Student: What is the target, and where does the binder sit?

Tutor: It is a MoaD/ThiS family protein from Caulobacterales, possibly a single domain. The site covers one face of its sheet, nearby loops and the C-terminal tail. Structures and outcomes here all come from prediction, so treat them as plausible estimates, not measurements.

Student: The target sequence is: MDERRRGRELAADLRPSAGNLLRRGGAPRMISVFVPSQLTAYTGGVTRVQAQGGTVGAVLDDLDRAYPGLKFRVIDEQDRVRRHMRLFVGQEETRDVRRSIAPGEELLIFGALSGG

The starting nanobody, our first template, is: QVQLQESGGGLVQAGGSLRLSCAASGRIDDDYAIGWFRQAPGKEREFVATILLDYSFTYYTDSVKGRFTISRDNAKNTVYLQMNSLKPDDTAVYYCAARRLDGDSLGGADEYDYWGQGTQVTVSS

The two are predicted to dock like this:
Amino acid sequence: MDERRRGRELAADLRPSAGNLLRRGGAPRMISVFVPSQLTAYTGGVTRVQAQGGTVGAVLDDLDRAYPGLKFRVIDEQDRVRRHMRLFVGQEETRDVRRSIAPGEELLIFGALSGG
Amino acid sequence: QVQLQESGGGLVQAGGSLRLSCAASGRIDDDYAIGWFRQAPGKEREFVATILLDYSFTYYTDSVKGRFTISRDNAKNTVYLQMNSLKPDDTAVYYCAARRLDGDSLGGADEYDYWGQGTQVTVSS
């Protein structure tokens, strides 16, 4: 638990400084994110949103800054994808928040079951 | 508002191939997903594959991964399910279904609002 809280410190060091590495190269690199209906209350009803980040975790962190609370619905305090959530980078499912996201790839978030 | 019609079912030997078609009439735009489900006698309807049209995203149940491919013909408003390496356990009535992309799950049948009438696939040993 404590090391996970301190892990955000490293990510914060990369992001708050000139961690927006795209400032020098032009517009920020944005990742398209599909948000399932159970979570669109956080986005004001919008299913496709934009976020910055080079990994699943970084994108979720950025989404949480824009939509407070959204990250925790997807991953727990130990950065594990919740059992009922399914995440895809393009065509590849992942449960690892360290999975990289290249420019032009999309993050898709689904609930594993409805109605069940 | 959306009507779906499956075709392409039939009898095939184990190891063989079939291609199912799902023709949609009415308004299908990129805000839809098309799914294939199947139901064997005495069993619950089960998810097979889906394609999210706006995202070109596809997803398959584990038992068909690597054997089945879902694809779309944008010009004809048709979705296909190419079924290779067929097994007797693939025998079922296959249904195509459509839903708007405002749902939560990949394979929940209750999220699909429009259903075809089904096409029989029989795989003999």

Numbering runs sequentially along each chain, with no antibody scheme. What about a mutant with Y59K and G108S?

Tutor: In CDR2, Tyr59 hydrogen-bonds to target Arg86 and rests on Phe88. In CDR3, Gly108 grazes target Ser114. Predicted binding is greatly reduced, and no reliable pose emerges. Lysine may be repelled by the arginine, though either swap could be responsible.

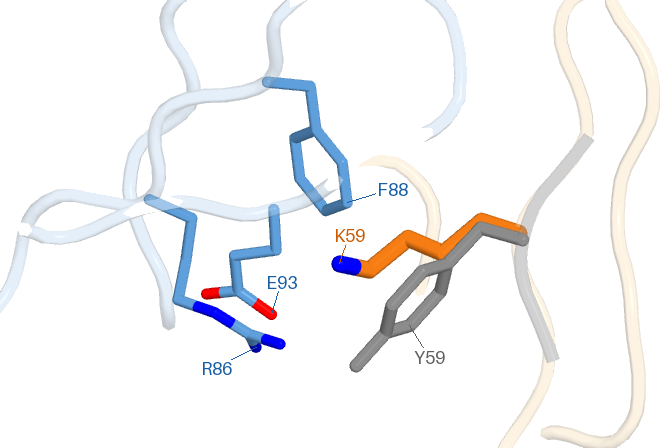
Y59K near target Arg86, Phe88 and Glu93, with the old side chain gray, the new one orange and target residues blue. Throughout, dashed lines are the polar contacts of just the one model drawn; only those that persist from model to model count as bonds in the text.

Student: How about L101Y and L106Y in CDR3?

Tutor: Leu101 brushes target Phe34 and Thr47, while Leu106 lies against target Phe88 and Phe110. This is a far poorer predicted binder, with no trustworthy placement. Perhaps tyrosine is too bulky for the space at 106.

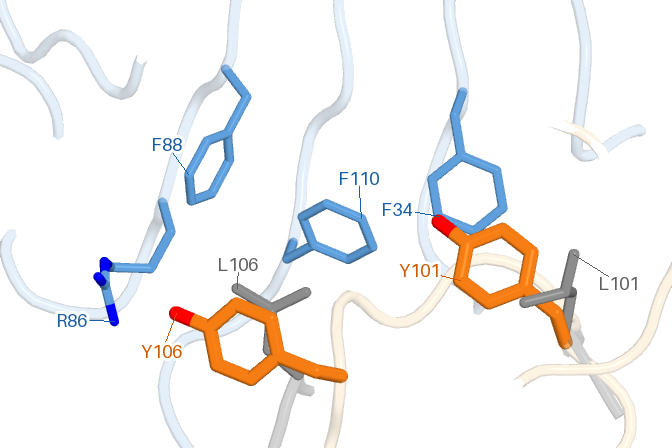
L106Y and L101Y with target Phe34, Arg86, Phe88 and Phe110.

Student: And Y55D with L106M?

Tutor: CDR2's Tyr55 packs against target Phe34 and Arg48 and hydrogen-bonds to the latter; Leu106 touches the same two rings as before. The predicted loss is large, and the pose is uncertain. Aspartate might pair with arginine, but probably cannot replace a ring's packing.

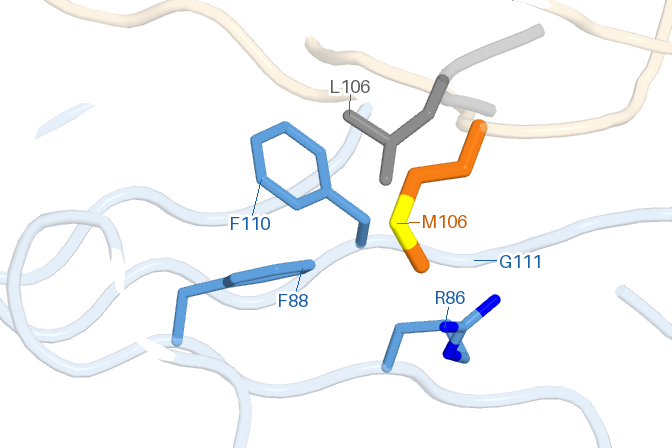
L106M with target Arg86, Phe88, Phe110 and Gly111.

Student: What do F57H and D104I do?

Tutor: CDR2's Phe57 sits among target Phe88, Gln91, Leu108 and Phe110. CDR3's Asp104 hydrogen-bonds to target Ser37, Gln38 and Gly111. The pair is computed to be highly unfavorable, leaving no dependable pose. Both plausibly mismatch their surroundings: polar histidine on a greasy patch, greasy isoleucine at a polar loop.

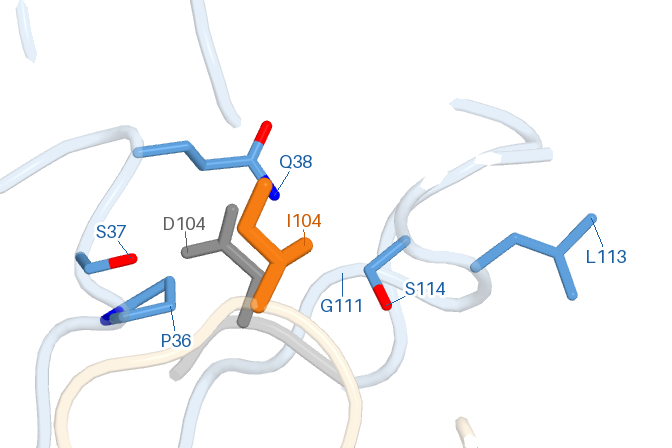
D104I near target Ser37, Gln38 and Gly111.

Student: What about Y55F with D104N?

Tutor: Tyr55 contacts target Phe34 and Arg48, and Asp104 holds the target's Ser37 loop. Predicted binding is improved, and this becomes the template. Phe55 gives up the hydrogen bond but spreads onto target Ser32, Val33, Glu106 and Leu108. Asn104 bonds to target Gln38 and Gly111, and binder Asp54 gains a backbone bond to Arg48. Broader packing may help, but neither swap is isolated.

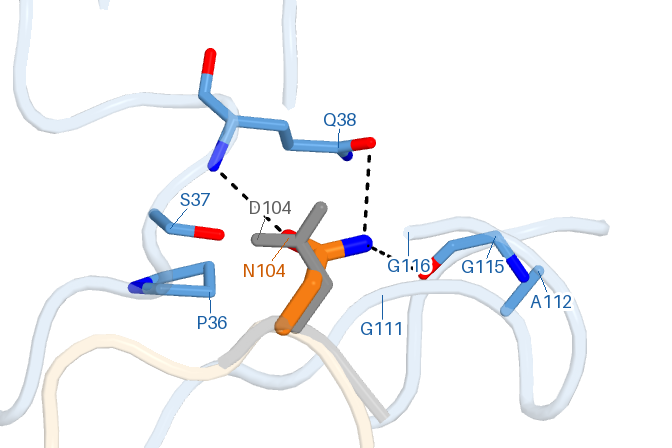
D104N with target Ser37, Gln38 and Gly111.

Student: And D54G plus G103F?

Tutor: CDR2's Asp54 has a salt bridge and a backbone bond to target Arg48. CDR3's Gly103 pairs with the backbone of target Ser37. The predicted gain is large, so the template takes both. Gly54 keeps only the backbone bond. Phe103 keeps its own and adds packing on target Phe34 and Phe110, while binder Ser56 gains bonds to target Gln91 and Glu106. Covering exposed aromatic surface may outweigh the salt bridge, though glycine's flexibility could contribute.

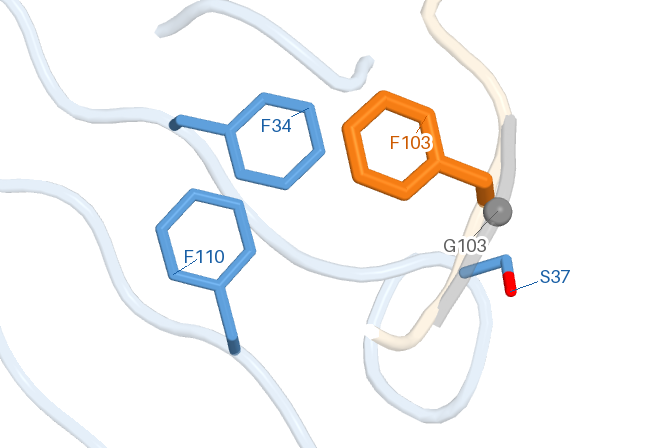
G103F with target Phe34, Ser37 and Phe110.

Student: What happens with R99A, L106P and G107S in CDR3?

Tutor: Arg99 has no lasting target contact, Leu106 lies on target Phe88 and Phe110, and Gly107 skims target Leu113. Together they are expected to enhance affinity, and all are carried forward. The binder shifts: Pro106 packs on target Phe110 and Leu113, and Ser107 and Ser105 bond to the tail's backbone at Ser114 and Ala112. Binder Tyr59 trades its bond to Arg86 for packing on Leu113, and Phe103 leaves target Phe110. Proline may stiffen the loop in a shape that suits the tail.

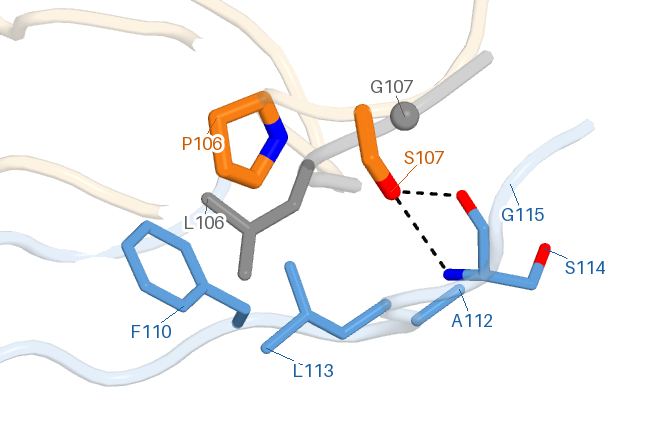
L106P and G107S with target Phe110, Leu113 and Ser114.

Student: Suppose we revert with F55Y and S107G.

Tutor: Phe55 touches target Val33, Phe34, Arg48, Glu106 and Leu108; Ser107 bonds to target Ser114. Predicted binding is unchanged, and the template stays. Tyr55 keeps most of that packing, Gly107 pairs with target Leu113's backbone, and binder Ser105 adds bonds to the tail. Apparently either ring serves, and the tail accepts alternative bonds.

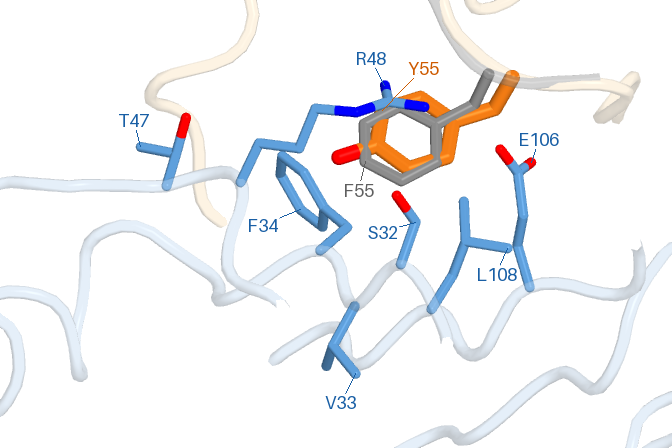
F55Y with target Val33, Phe34, Arg48, Glu106 and Leu108.

Student: What about L52V and N104G?

Tutor: CDR2's Leu52 leans on target Phe110. Asn104's side chain now bonds to target Ser37 and Gln38, and its backbone to Ser37 and Gly111. Predicted binding is reduced. Val52 loses its contact and Gly104 retains only backbone bonds, so both side chains may be too short.

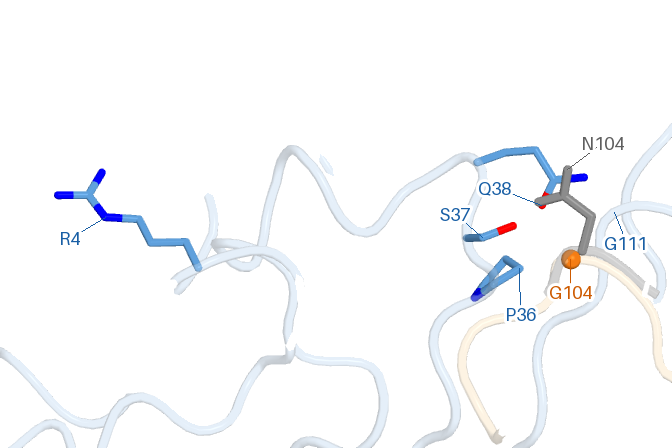
N104G with target Ser37, Gln38 and Gly111.

Student: And F103R, N104W and P106K together?

Tutor: Phe103 covers target Phe34, Asn104 holds the polar loop, and Pro106 meets target Phe110 and Leu113. The result is a large predicted loss. The binder moves, and Trp104 lands on target Phe34 and Phe110, abandoning its predecessor's hydrogen bonds. Arg103 and Lys106 hardly reach the target, presumably because charges suit these nonpolar surfaces poorly.

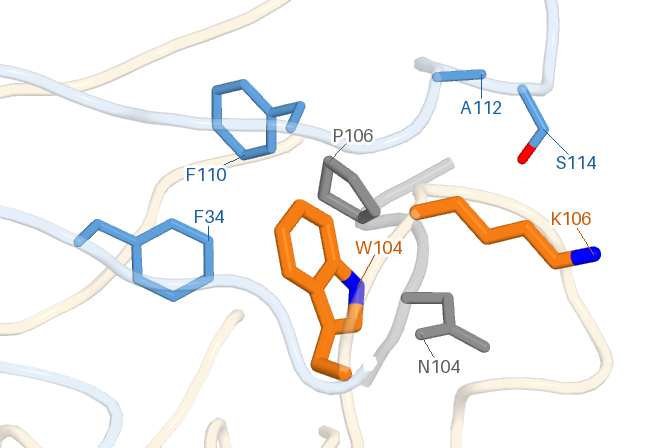
N104W and P106K with target Phe34, Phe110, Ala112 and Ser114.

Student: How do D30S and S105T fare?

Tutor: CDR1's Asp30 has no stable target contact; Ser105 touches target Ala112 and bonds to its backbone. Predicted binding is about the same, so neither is kept. Ser30 is also out of contact, and Thr105 packs on target Leu113 instead, perhaps an even trade.

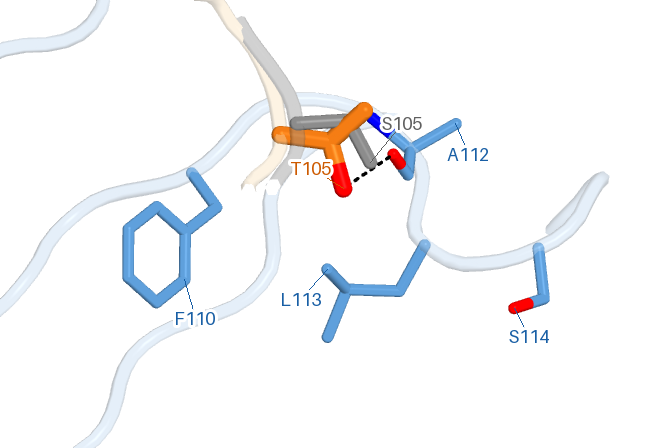
S105T with target Ala112, Leu113 and Ser114.

Student: What about N104D with S107G?

Tutor: Asn104 bonds to target Ser37, Gln38 and Gly111, and Ser107 to target Ser114. The pair is computed to be neutral, and the template stands. Asp104 keeps much the same network, and Gly107 again finds target Leu113's backbone. Size and hydrogen bonding seem to matter more at 104 than charge.

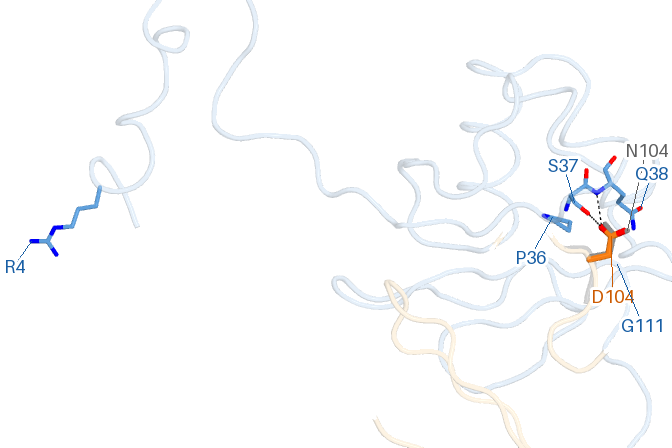
N104D with target Ser37, Gln38 and Gly111.

Student: And F103Y with E111L?

Tutor: Phe103 packs on target Phe34 and pairs with Ser37's backbone; CDR3's Glu111 makes no persistent target contact. Predicted binding is sharply reduced. Tyr103 only grazes those partners, and Leu111 stays clear of the target. The hydroxyl may not fit, or losing Glu111 may disturb the loop.

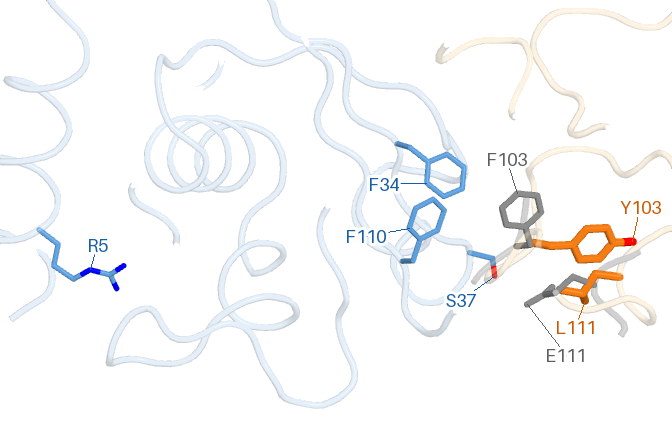
F103Y and E111L with target Arg5, Phe34, Ser37 and Phe110.

Student: What do F57L and L101Q give?

Tutor: Phe57 lies on target Phe88, Leu108 and Phe110, and Leu101's backbone bonds to target Thr47. This mutant is a poorer predicted binder. Leu57 and Gln101 keep those partners, so the contacts don't clearly explain it. Leucine may cover the patch less well than a ring.

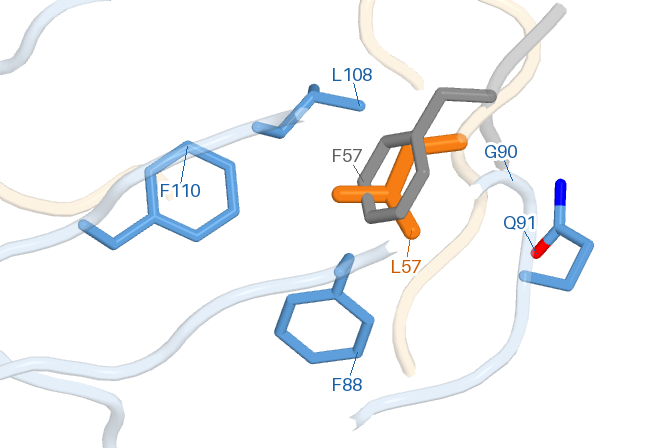
F57L with target Phe88, Gln91, Leu108 and Phe110.

Student: And two leucines, F103L and N104L?

Tutor: Phe103 rests on target Phe34, and Asn104 bonds to target Ser37 and Gln38. These swaps are expected to reduce affinity. Leu103 loses the packing, while Leu104 touches target Gln38 and Gly111 without side-chain hydrogen bonds. Hydrophobicity alone seems insufficient.

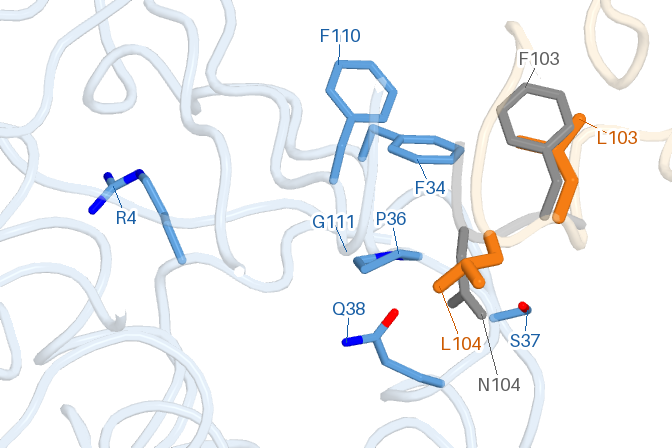
N104L and F103L with target Phe34, Ser37, Gln38 and Gly111.

Student: How about N104R with Y112K?

Tutor: Asn104 holds the target's Ser37 loop; CDR3's Tyr112 has no regular target contact. There is a predicted loss. The pose shifts, Arg104 lies along target Gln38 and Leu113 without bonding to Ser37, and binder Leu52 leaves target Phe110. Arginine is probably too long, though Lys112, also out of contact, could act indirectly.

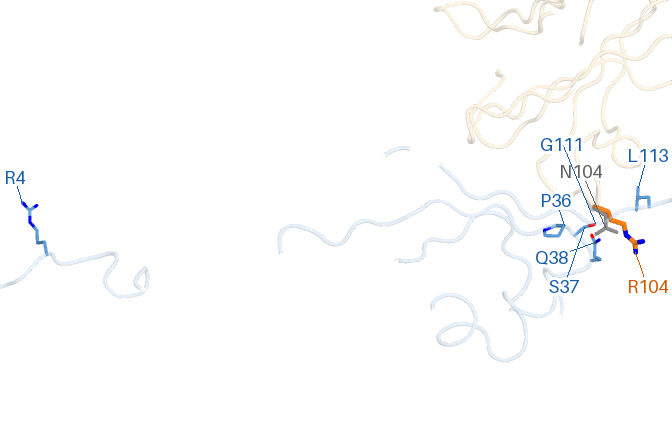
N104R with target Ser37, Gln38, Gly111 and Leu113.

Student: What about G54R, Y59H and R100L?

Tutor: Gly54's backbone bonds to target Arg48, Tyr59 packs on target Phe88 and Leu113, and CDR3's Arg100 brushes target Arg5 and Arg6. The combination is computed to be very unfavorable, with no credible pose. Arg54 could repel target Arg48, and His59 may pack less well.

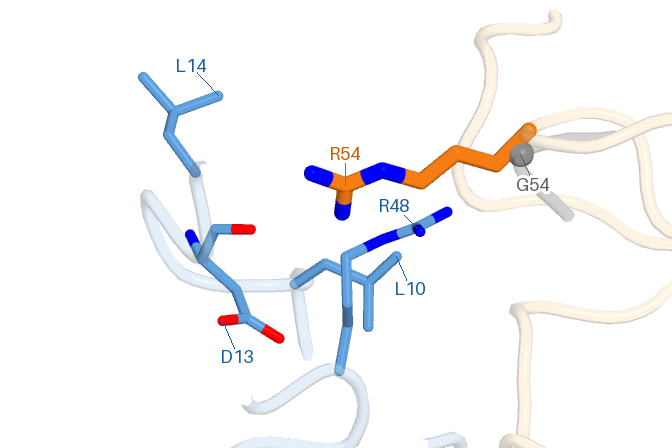
G54R near target Leu10, Asp13, Leu14 and Arg48.

Student: And R100H with S105G?

Tutor: Arg100 only skims those target arginines, and Ser105 bonds to target Ala112. Predicted binding is essentially unchanged, so the template remains. His100 makes no lasting contact, Gly105 barely meets the target, and binder Asn104 loses some bonds to Ser37. None of the lost contacts appears essential.

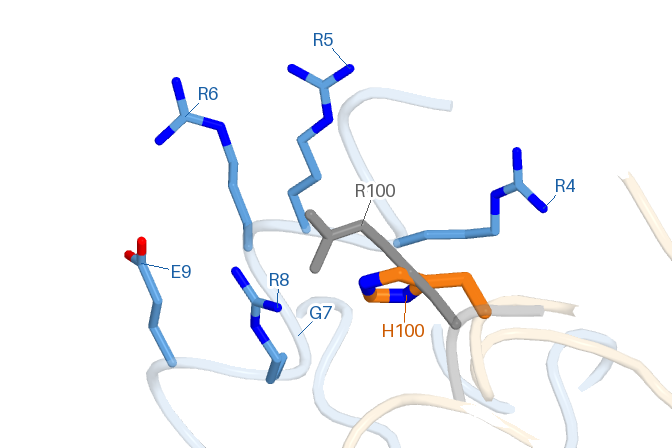
R100H with target Arg4, Arg5 and Arg6.

Student: Which design is best overall?

Tutor: The template carrying D54G, Y55F, R99A, G103F, D104N, L106P and G107S. It is a far better predicted binder than the start, with a confidently modelled interface.

Its sequence is: QVQLQESGGGLVQAGGSLRLSCAASGRIDDDYAIGWFRQAPGKEREFVATILLGFSFTYYTDSVKGRFTISRDNAKNTVYLQMNSLKPDDTAVYYCAAARLDFNSPSGADEYDYWGQGTQVTVSS

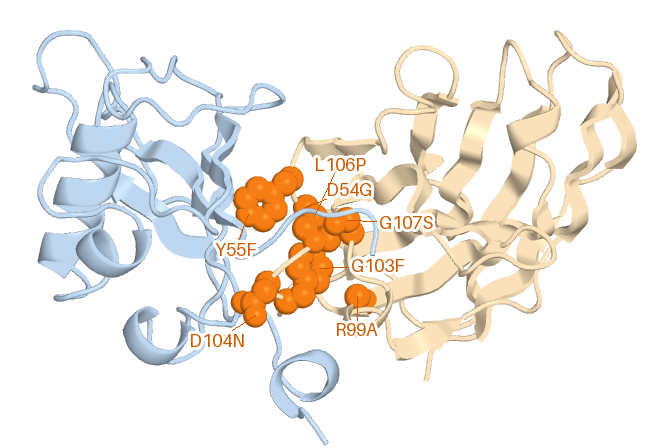
The final complex, with the target pale blue, the binder pale orange and side chains that differ from the start as orange spheres.

Student: So what does this target want from a binder?

Tutor: With swaps always combined, single-position lessons are inferences. The predictions favor covering the target's hydrophobic sheet, around Phe34, Phe88, Leu108 and Phe110, with binder Leu52, Phe57, Tyr59, Phe103 and either phenylalanine or tyrosine at 55. The target's Ser37 loop suits a short polar side chain at binder 104, asparagine or aspartate. Glycine at 54 and proline at 106 fit the best predicted pose, while 30, 100, 105 and 107 tolerate the swaps tried.

The predictions argue against charged or polar replacements on the hydrophobic face, arginine beside target Arg48, tyrosine or leucine in place of binder Phe103, and glycine, greasy or long side chains at 104.